The target was a fascin domain-containing protein from Pseudomonadota.

Target sequence: MSSSGYIAIALQADDGLYLSRINRGSENPIEAAKKEIDVFSKFRVVTVGPQQIALLADNGLYLSRINRGATNPIEAAKQNVDVFCLFTVSNVGPNKITLRADNGLYLSRINRGSINPIEAAKERPDVFCEFAVTTFFE

Starting minibinder sequence: MTPEQIRVMEGSEEYRKFMKKIKAIAFAFIVSGNKTEEGMRRYVRKLKRRVRRFARWFKAKHFPGQ

Predicted starting complex, target first:
Amino acid sequence: MSSSGYIAIALQADDGLYLSRINRGSENPIEAAKKEIDVFSKFRVVTVGPQQIALLADNGLYLSRINRGATNPIEAAKQNVDVFCLFTVSNVGPNKITLRADNGLYLSRINRGSINPIEAAKERPDVFCEFAVTTFFE
Amino acid sequence: MTPEQIRVMEGSEEYRKFMKKIKAIAFAFIVSGNKTEEGMRRYVRKLKRRVRRFARWFKAKHFPGQ
Repeated sequence: MSSSGYIAIALQADDGLYLSRINRGSENPIEAAKKEIDVFSKFRVVTVGPQQIALLADNGLYLSRINRGATNPIEAAKQNVDVFCLFTVSNVGPNKITLRADNGLYLSRINRGSINPIEAAKERPDVFCEFAVTTFFE
Repeated sequence: MTPEQIRVMEGSEEYRKFMKKIKAIAFAFIVSGNKTEEGMRRYVRKLKRRVRRFARWFKAKHFPGQ
């Protein structure tokens, strides 16, 4: 895959923090965590179908819904795109989108105290599901 | 352009307004979702050409004869 000619995005949650890959050892959750955009908060956009995208993290892994029973965190986890990596994009305002996972639930910031993981959690989008988009092209 | 000229351009209101427009165009492309990887590369090259064209215009306007 050529590294030239792509669009990347950063996604800012409702609390003003950017979604970022966080290295937690064996897992790489996506969390609303960064005050400023860095390499861990930029995701390459891969278009895969009508209004569906996959997002490639800095470590070369695709963002994926991971079924952990009671929760469905989004993690940088997949070497190859599968259905769990596909997010349906909807425009909800100027430079603002929602992302809907394969199970029909919207990606949402979830406040779990000291961390704010992004999880496929909401049947209807609310402010915690709305991400402001900053684009980059290279 | 020299590095100093680039810094002046990147700090200008004209550049800010131009890049806002370019980013809005890129956003519209992302939300469409109906592109191949080759189409993405071609689209990005088109956007890069627009940025280069703006830079040439900016230089001609603000640094004439240089």

All structures and effects described here were predicted by computation, and none was measured experimentally.

For the first mutant, p.Phe27Gln, predicted binding to the target was lower than for the starting design. Phe27, in helix 2 of the binder, had rested against target residues Asn91, Asn95, Ile97 and Val133. No reliable complex was obtained with glutamine, whose polar amide was probably a poor replacement for an aromatic ring beside the aliphatic part of this patch. The starting design remained the incumbent, the best design so far and the basis for the next mutant.

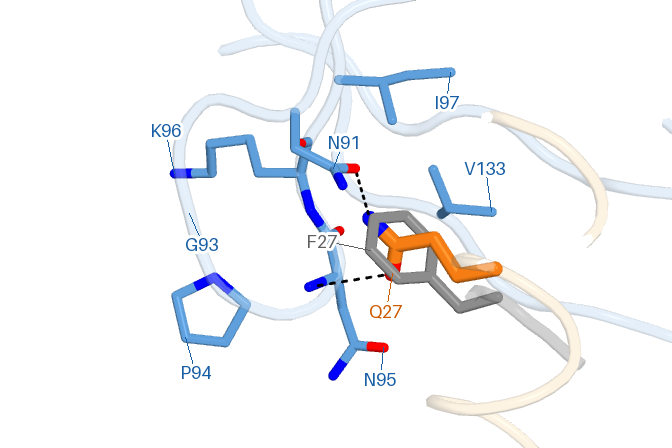
The p.Phe27Gln site, with the old side chain in gray, the new one in orange and target residues, including Asn91, Asn95, Ile97 and Val133, in blue. Dashes in these pictures mark polar contacts in a single prediction; the text follows the consensus of the predictions, so the two can differ.

Relative to the incumbent, p.Val44Tyr was predicted to disfavor complex formation. Val44, in binder helix 3, had lain against target Gly5, Tyr6 and Ile7, whereas the mutant could not be placed with confidence. A compact valine close to this strand may have left too little room for a phenolic ring, and valine was kept.

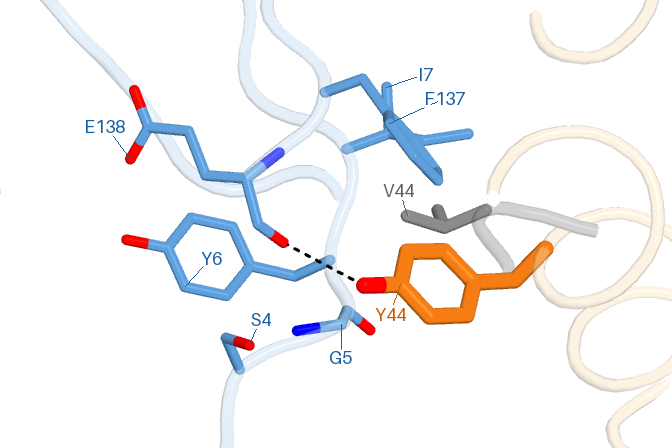
Substitution p.Val44Tyr beside target Gly5, Tyr6, Ile7 and Phe137.

Once p.Lys48Trp was made, the modelled interaction stayed about as strong as in the incumbent. Lys48 of binder helix 3 had touched target Phe137 and Glu138 and hydrogen-bonded to the backbone of the latter. Tryptophan kept the Phe137 contact and reached target Ser3, but gave up Glu138. Its broad ring may have offset the lost hydrogen bond, but the substitution was not carried forward.

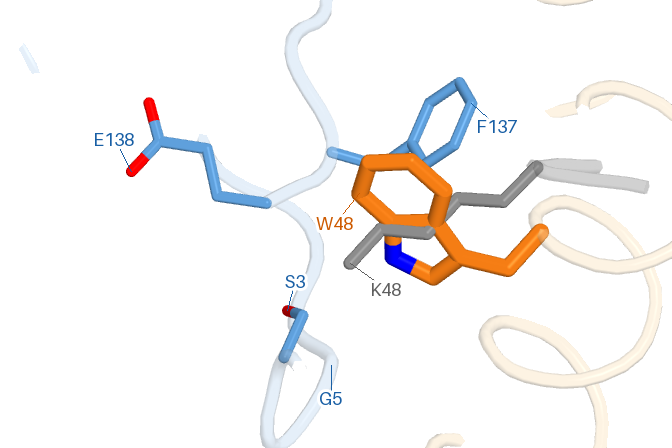
Substitution p.Lys48Trp with target Ser3, Phe137 and Glu138.

The computation for p.Phe27Gln/p.Glu37Arg/p.Lys48Arg indicated weaker binding. The mutant removed the binder's ring from target Ile97 and Val133, reversed a helix 3 charge that had no stable partner, and replaced the lysine beside target Phe137 and Glu138. No dependable arrangement emerged. Glutamine had already been unfavorable alone and could have accounted for the decline, so the arginines could not be judged. The incumbent stood.

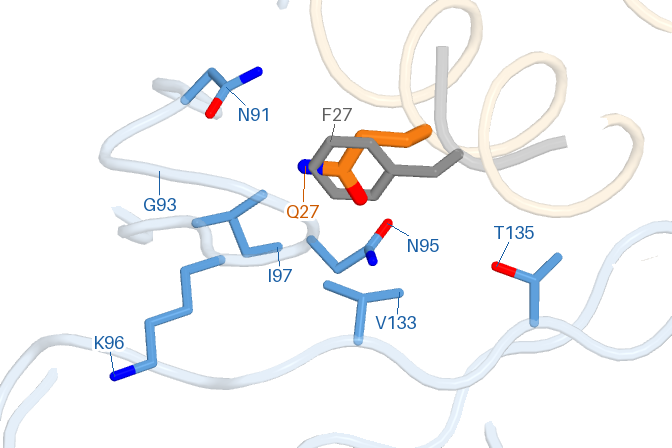
Substitution p.Phe27Gln among target Asn95, Ile97, Val133 and Thr135.

As a result of p.Lys23Asn/p.Val31Leu/p.Glu37Arg, predicted affinity increased greatly. In binder helix 2, Lys23 had only grazed target Thr134 and Thr135, whereas the shorter asparagine hydrogen-bonded to target Asn95 and Thr135. Further along that helix, Leu31 kept valine's contact with target Val89 and also met target Gln51, with which it formed a hydrogen bond between backbones. Binder Arg37, like the glutamate before it, made no lasting contact.

The binder also shifted on the target. Its Lys20 reached target Asn95, its Ile30 reached target Val45, and its Phe27 exchanged target Asn91 and Asn95 for Ile9, while its Lys48 lost the hydrogen bond to target Glu138. Better polar pairing and a more hydrophobic seat for the ring plausibly contributed, although no single substitution could be credited. All three were carried forward in the new incumbent.

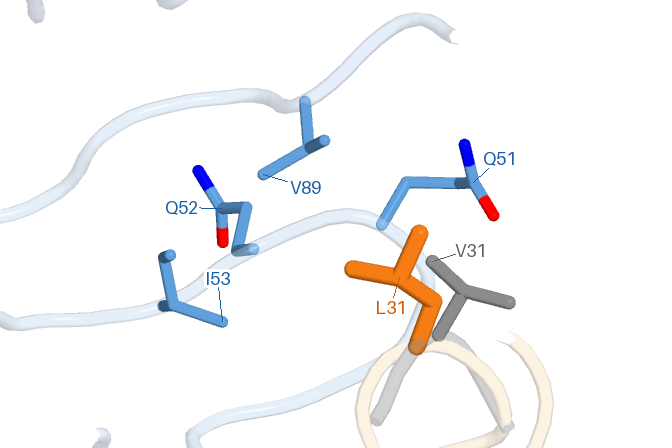
Substitution p.Val31Leu near target Gln51, Ile53 and Val89, with the old binder superimposed on the new pose.

For p.Phe27Ser/p.Asn34Met/p.Lys35Arg, computed binding was lower. Binder Ser27 hydrogen-bonded to target Asn95 and touched Thr135, but did not replace the ring's packing against target Ile9, Ile97 and Val133. In the binder loop, Asn34 and the backbone of Lys35 had both hydrogen-bonded to target Thr47, while their replacements merely brushed the target stretch from Gly49 to Gln51. The binder moved, and its Asn23 traded hydrogen bonds with target Asn95 and Thr135 for one to the backbone of target Phe137. The new polar contacts apparently did not repay these losses, and the mutant was discarded.

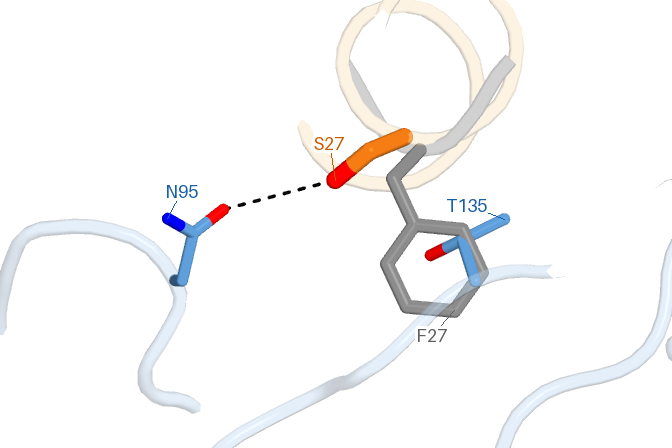
Substitution p.Phe27Ser with target Asn95 and Thr135, the old binder being overlaid on the new pose.

Compared with the incumbent, p.Lys20Arg/p.Ile30Glu/p.Lys48Arg was predicted to disfavor complex formation strongly. The binder's Lys20 and Lys48 had contacted target Asn95 and Phe137, respectively, and its Ile30 had nestled against target Ile7, Val45 and Thr47. The mutant had no trustworthy placement and was not retained. Both arginines conserved charge, so the cost of burying a carboxylate on a largely nonpolar surface seemed the likeliest cause, though it was not tested alone.

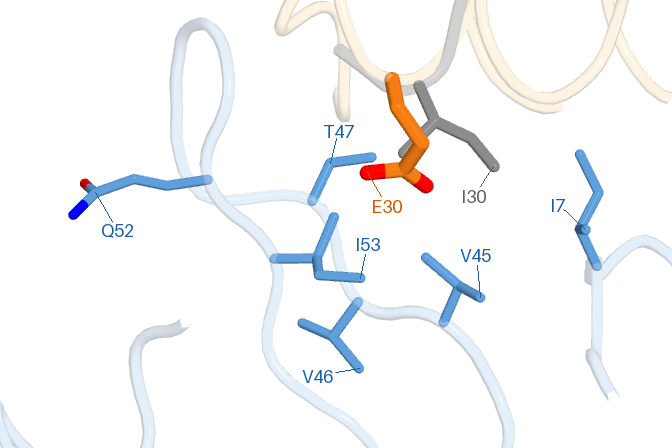
Substitution p.Ile30Glu near target Ile7, Val45 and Thr47, with the mutant superimposed on the earlier design's pose.

Once p.Arg41Leu was made, the predicted interaction was severely undermined. Arg41 in binder helix 3 had leaned on target Gly5, and with leucine the binding geometry became uncertain. So modest a contact did not readily explain so large a loss. Arginine was kept.

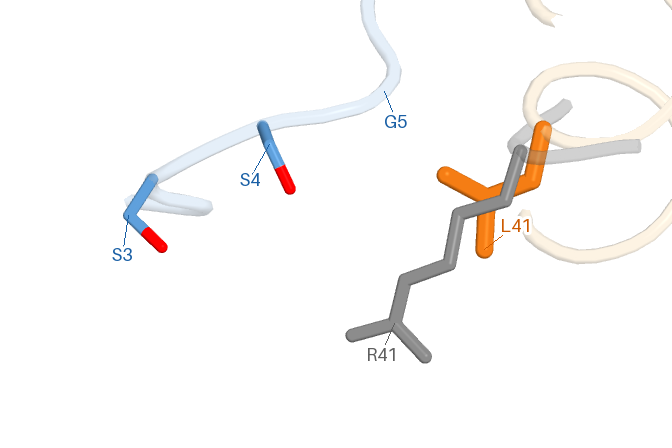
Substitution p.Arg41Leu beside target Ser3, Ser4 and Gly5.

Much weaker binding was computed for p.Leu31Phe. Binder Leu31 had fitted against target Gln51 and Val89, while the phenylalanine mutant gave no well-defined complex. Since both valine and leucine had been accommodated, the larger, rigid ring may have crowded the site and disturbed the backbone hydrogen bond to target Gln51. Leucine stayed.

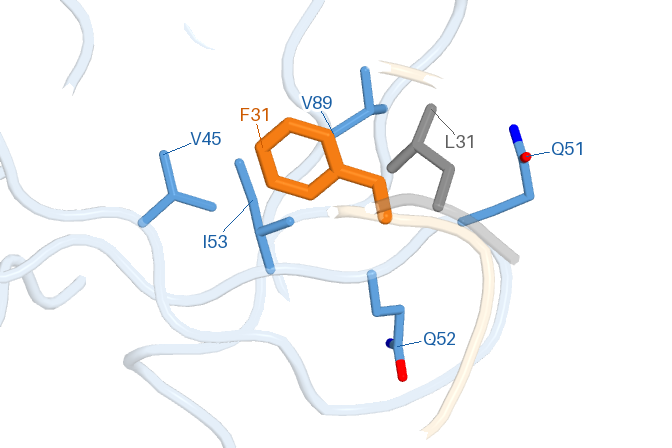
Substitution p.Leu31Phe near target Val45, Gln51, Ile53 and Val89, with the mutant overlaid on the earlier design's pose.

With p.Arg37Gly, predicted affinity decreased sharply. Binder Arg37 had no persistent target partner and the mutant could not be positioned reliably, so contacts offered no explanation. Glycine may have loosened helix 3, since it supports a helix much less well than arginine or the original glutamate. The incumbent was unchanged.

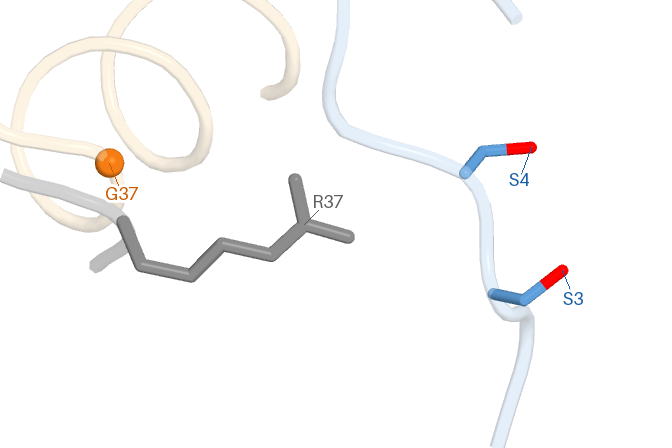
Substitution p.Arg37Gly shown with target Ser3 and Ser4.

For p.Arg41Phe, modelled binding was far lower. No credible complex showed whether the ring could take over the binder arginine's contact with target Gly5. Taken with the leucine result, this suggested that hydrophobic bulk, whether aliphatic or aromatic, was insufficient here. The mutant was set aside.

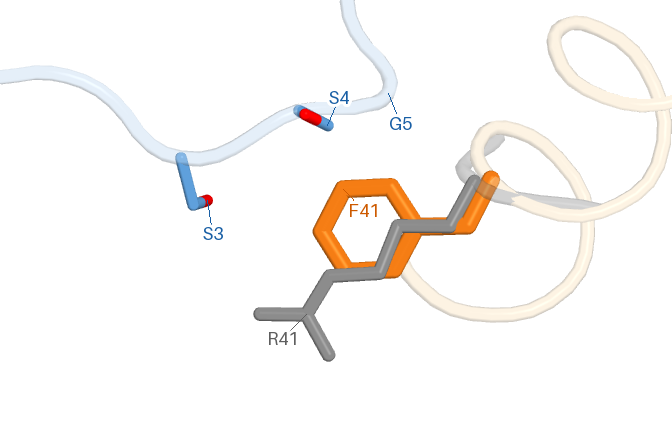
Substitution p.Arg41Phe next to target Ser3, Ser4 and Gly5.

Relative to the incumbent, p.Arg41Thr seemed in the predictions to disfavor complex formation heavily. A small polar residue in place of the arginine beside target Gly5 again left the binder's position unresolved. Arginine's reach or positive charge, which all three replacements lacked, may have mattered, although the contacts did not reveal how. It was again retained.

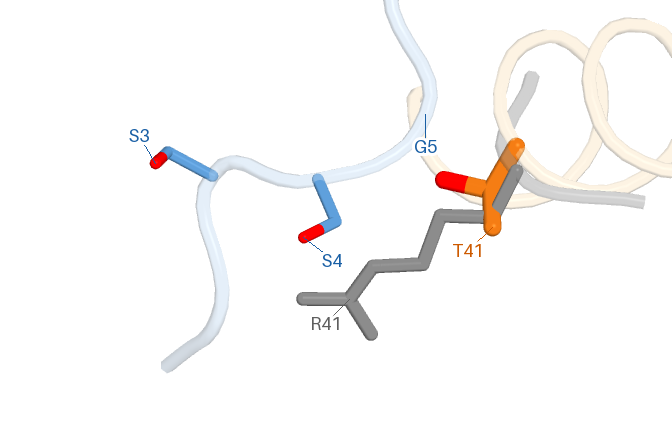
Substitution p.Arg41Thr alongside target Ser3, Ser4 and Gly5.

Once p.Lys20Arg was introduced, the predicted interaction was strengthened. Lysine in binder helix 2 had simply rested on target Asn95; arginine preserved that contact and added a hydrogen bond to it through its own backbone. Nearby, binder Asn23 gained packing against target Thr135. Because the new bond came from the main chain, the benefit may have reflected a subtle reseating of the helix. This mutant became the incumbent.

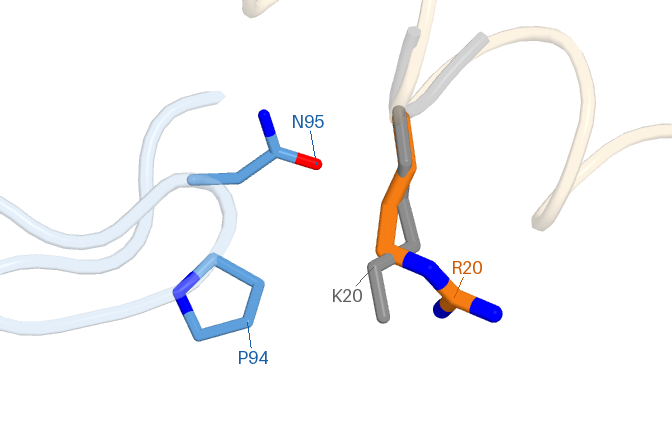
Substitution p.Lys20Arg with target Pro94 and Asn95.

Tighter binding was computed for p.Asn23Thr. In the incumbent, binder Asn23 had touched target Asn95 and Thr135 and hydrogen-bonded to the latter, and threonine did the same. The contacts therefore did not explain the gain, although a compact side chain with less freedom to lose might have made them at lower cost. Threonine was carried forward.

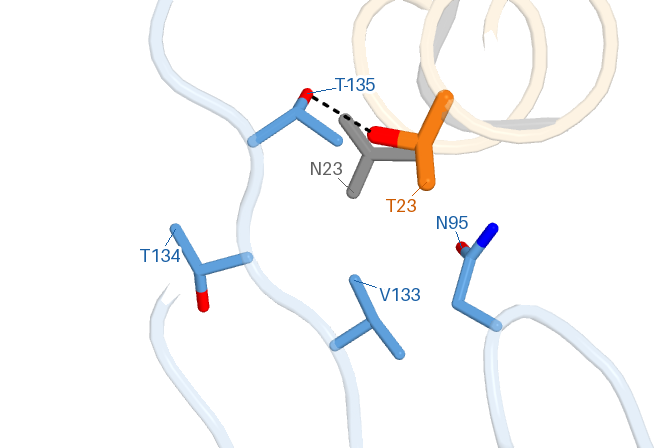
Substitution p.Asn23Thr near target Asn95, Val133 and Thr135.

As a result of p.Phe27Gln in this background, predicted affinity fell steeply. Binder Phe27 had by now settled among target Ile9, Val89, Ile97, Val133 and Thr135, and glutamine once more yielded no convincing complex. Its amide presumably could not cover this mostly hydrophobic surface as the ring did. The incumbent kept phenylalanine.

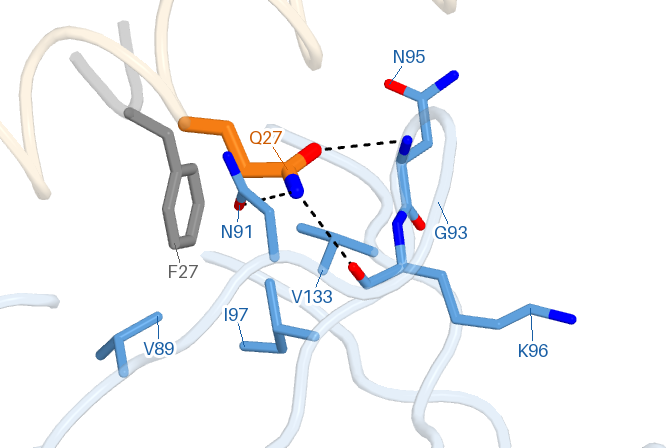
Substitution p.Phe27Gln with target Val89, Asn91, Ile97 and Val133.

For p.Thr23Asn/p.Glu38Arg/p.Lys48Arg, expected binding was lower. Binder Asn23 retained threonine's hydrogen bond to target Thr135 and formed one to target Asn95, but the backbone of binder Arg20 lost its own bond to that residue. In helix 3, position 38 had no stable target contact before or after, while Arg48 bonded to the backbone of target Phe137 and relinquished lysine's contact with target Glu138. Reversing the favorable threonine substitution could have sufficed to explain the decline, and the new hydrogen bonds did not prevent it. The mutant was dropped.

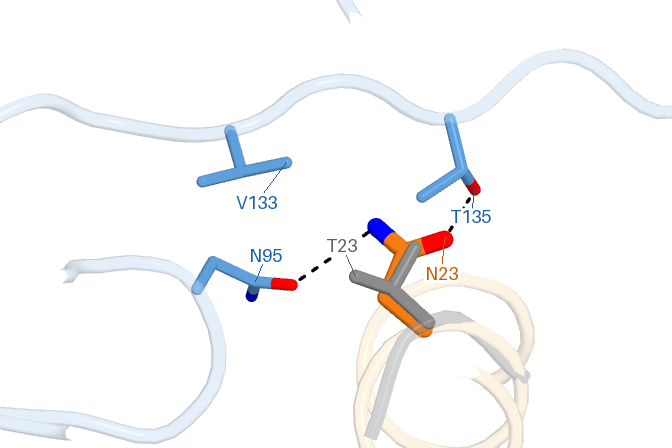
Substitution p.Thr23Asn beside target Asn95, Val133 and Thr135.

Against the incumbent, p.Arg20Asn/p.Gly33Lys/p.Arg37His was predicted to disfavor complex formation greatly. Binder Arg20 had packed against and hydrogen-bonded to target Asn95, whereas the loop residue Gly33 had only skimmed target Thr47, Gly49 and Pro50, and Arg37 had scarcely reached target Met1. No secure placement was found. A shorter side chain at position 20, a less flexible loop or an altered helix 3 could each have contributed, and none of the substitutions was kept.

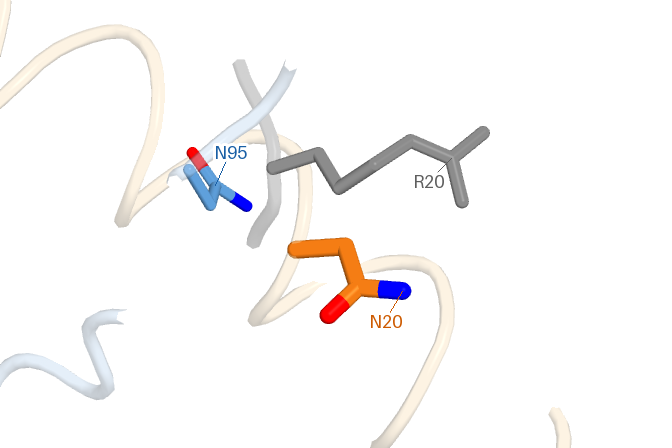
Substitution p.Arg20Asn beside target Asn95.

The best design overall was therefore p.Lys20Arg/p.Lys23Thr/p.Val31Leu/p.Glu37Arg, which had a confidently modelled interface and was predicted to bind far better than the starting design.

Final minibinder sequence: MTPEQIRVMEGSEEYRKFMRKITAIAFAFILSGNKTREGMRRYVRKLKRRVRRFARWFKAKHFPGQ

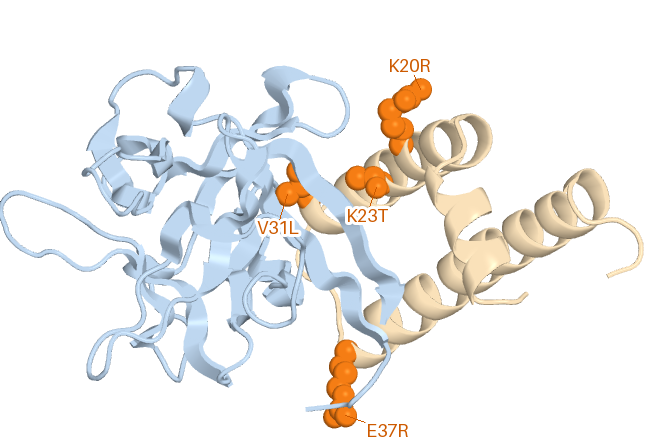
The whole final complex, with the target in pale blue, the binder in pale orange and side chains that differ from the start as orange spheres.

Taken together, the predictions favored a binder whose helix 2 laid hydrophobic side chains across the target's strands: an aromatic Phe27 on target Ile9, Val89, Ile97 and Val133, an aliphatic Ile30 on target Ile7 and Val45, and Leu31 beside target Gln51 and Val89. Hydrogen bonds flanked this core. At one end, binder Arg20 and Thr23, each favorable as a single substitution, engaged target Asn95 and Thr135; at the other, binder Asn34 and the Lys35 backbone held target Thr47. In helix 3, the predictions favored a compact valine at position 44 and arginine at positions 41 and 37, although contacts explained the arginines poorly. Target Phe137 was covered by binder Ile22, Ala26, Val44, Leu47 and Lys48, the last of which could be exchanged for tryptophan in the starting design.

The predictions argued against glutamine at binder position 27, large aromatic rings at 31 or 44, glycine at 37, and shorter, uncharged residues at 41. Serine at 27, a carboxylate at 30 and changes to loop positions 33 to 35 also appeared best avoided, although that evidence came only from mutants with several substitutions.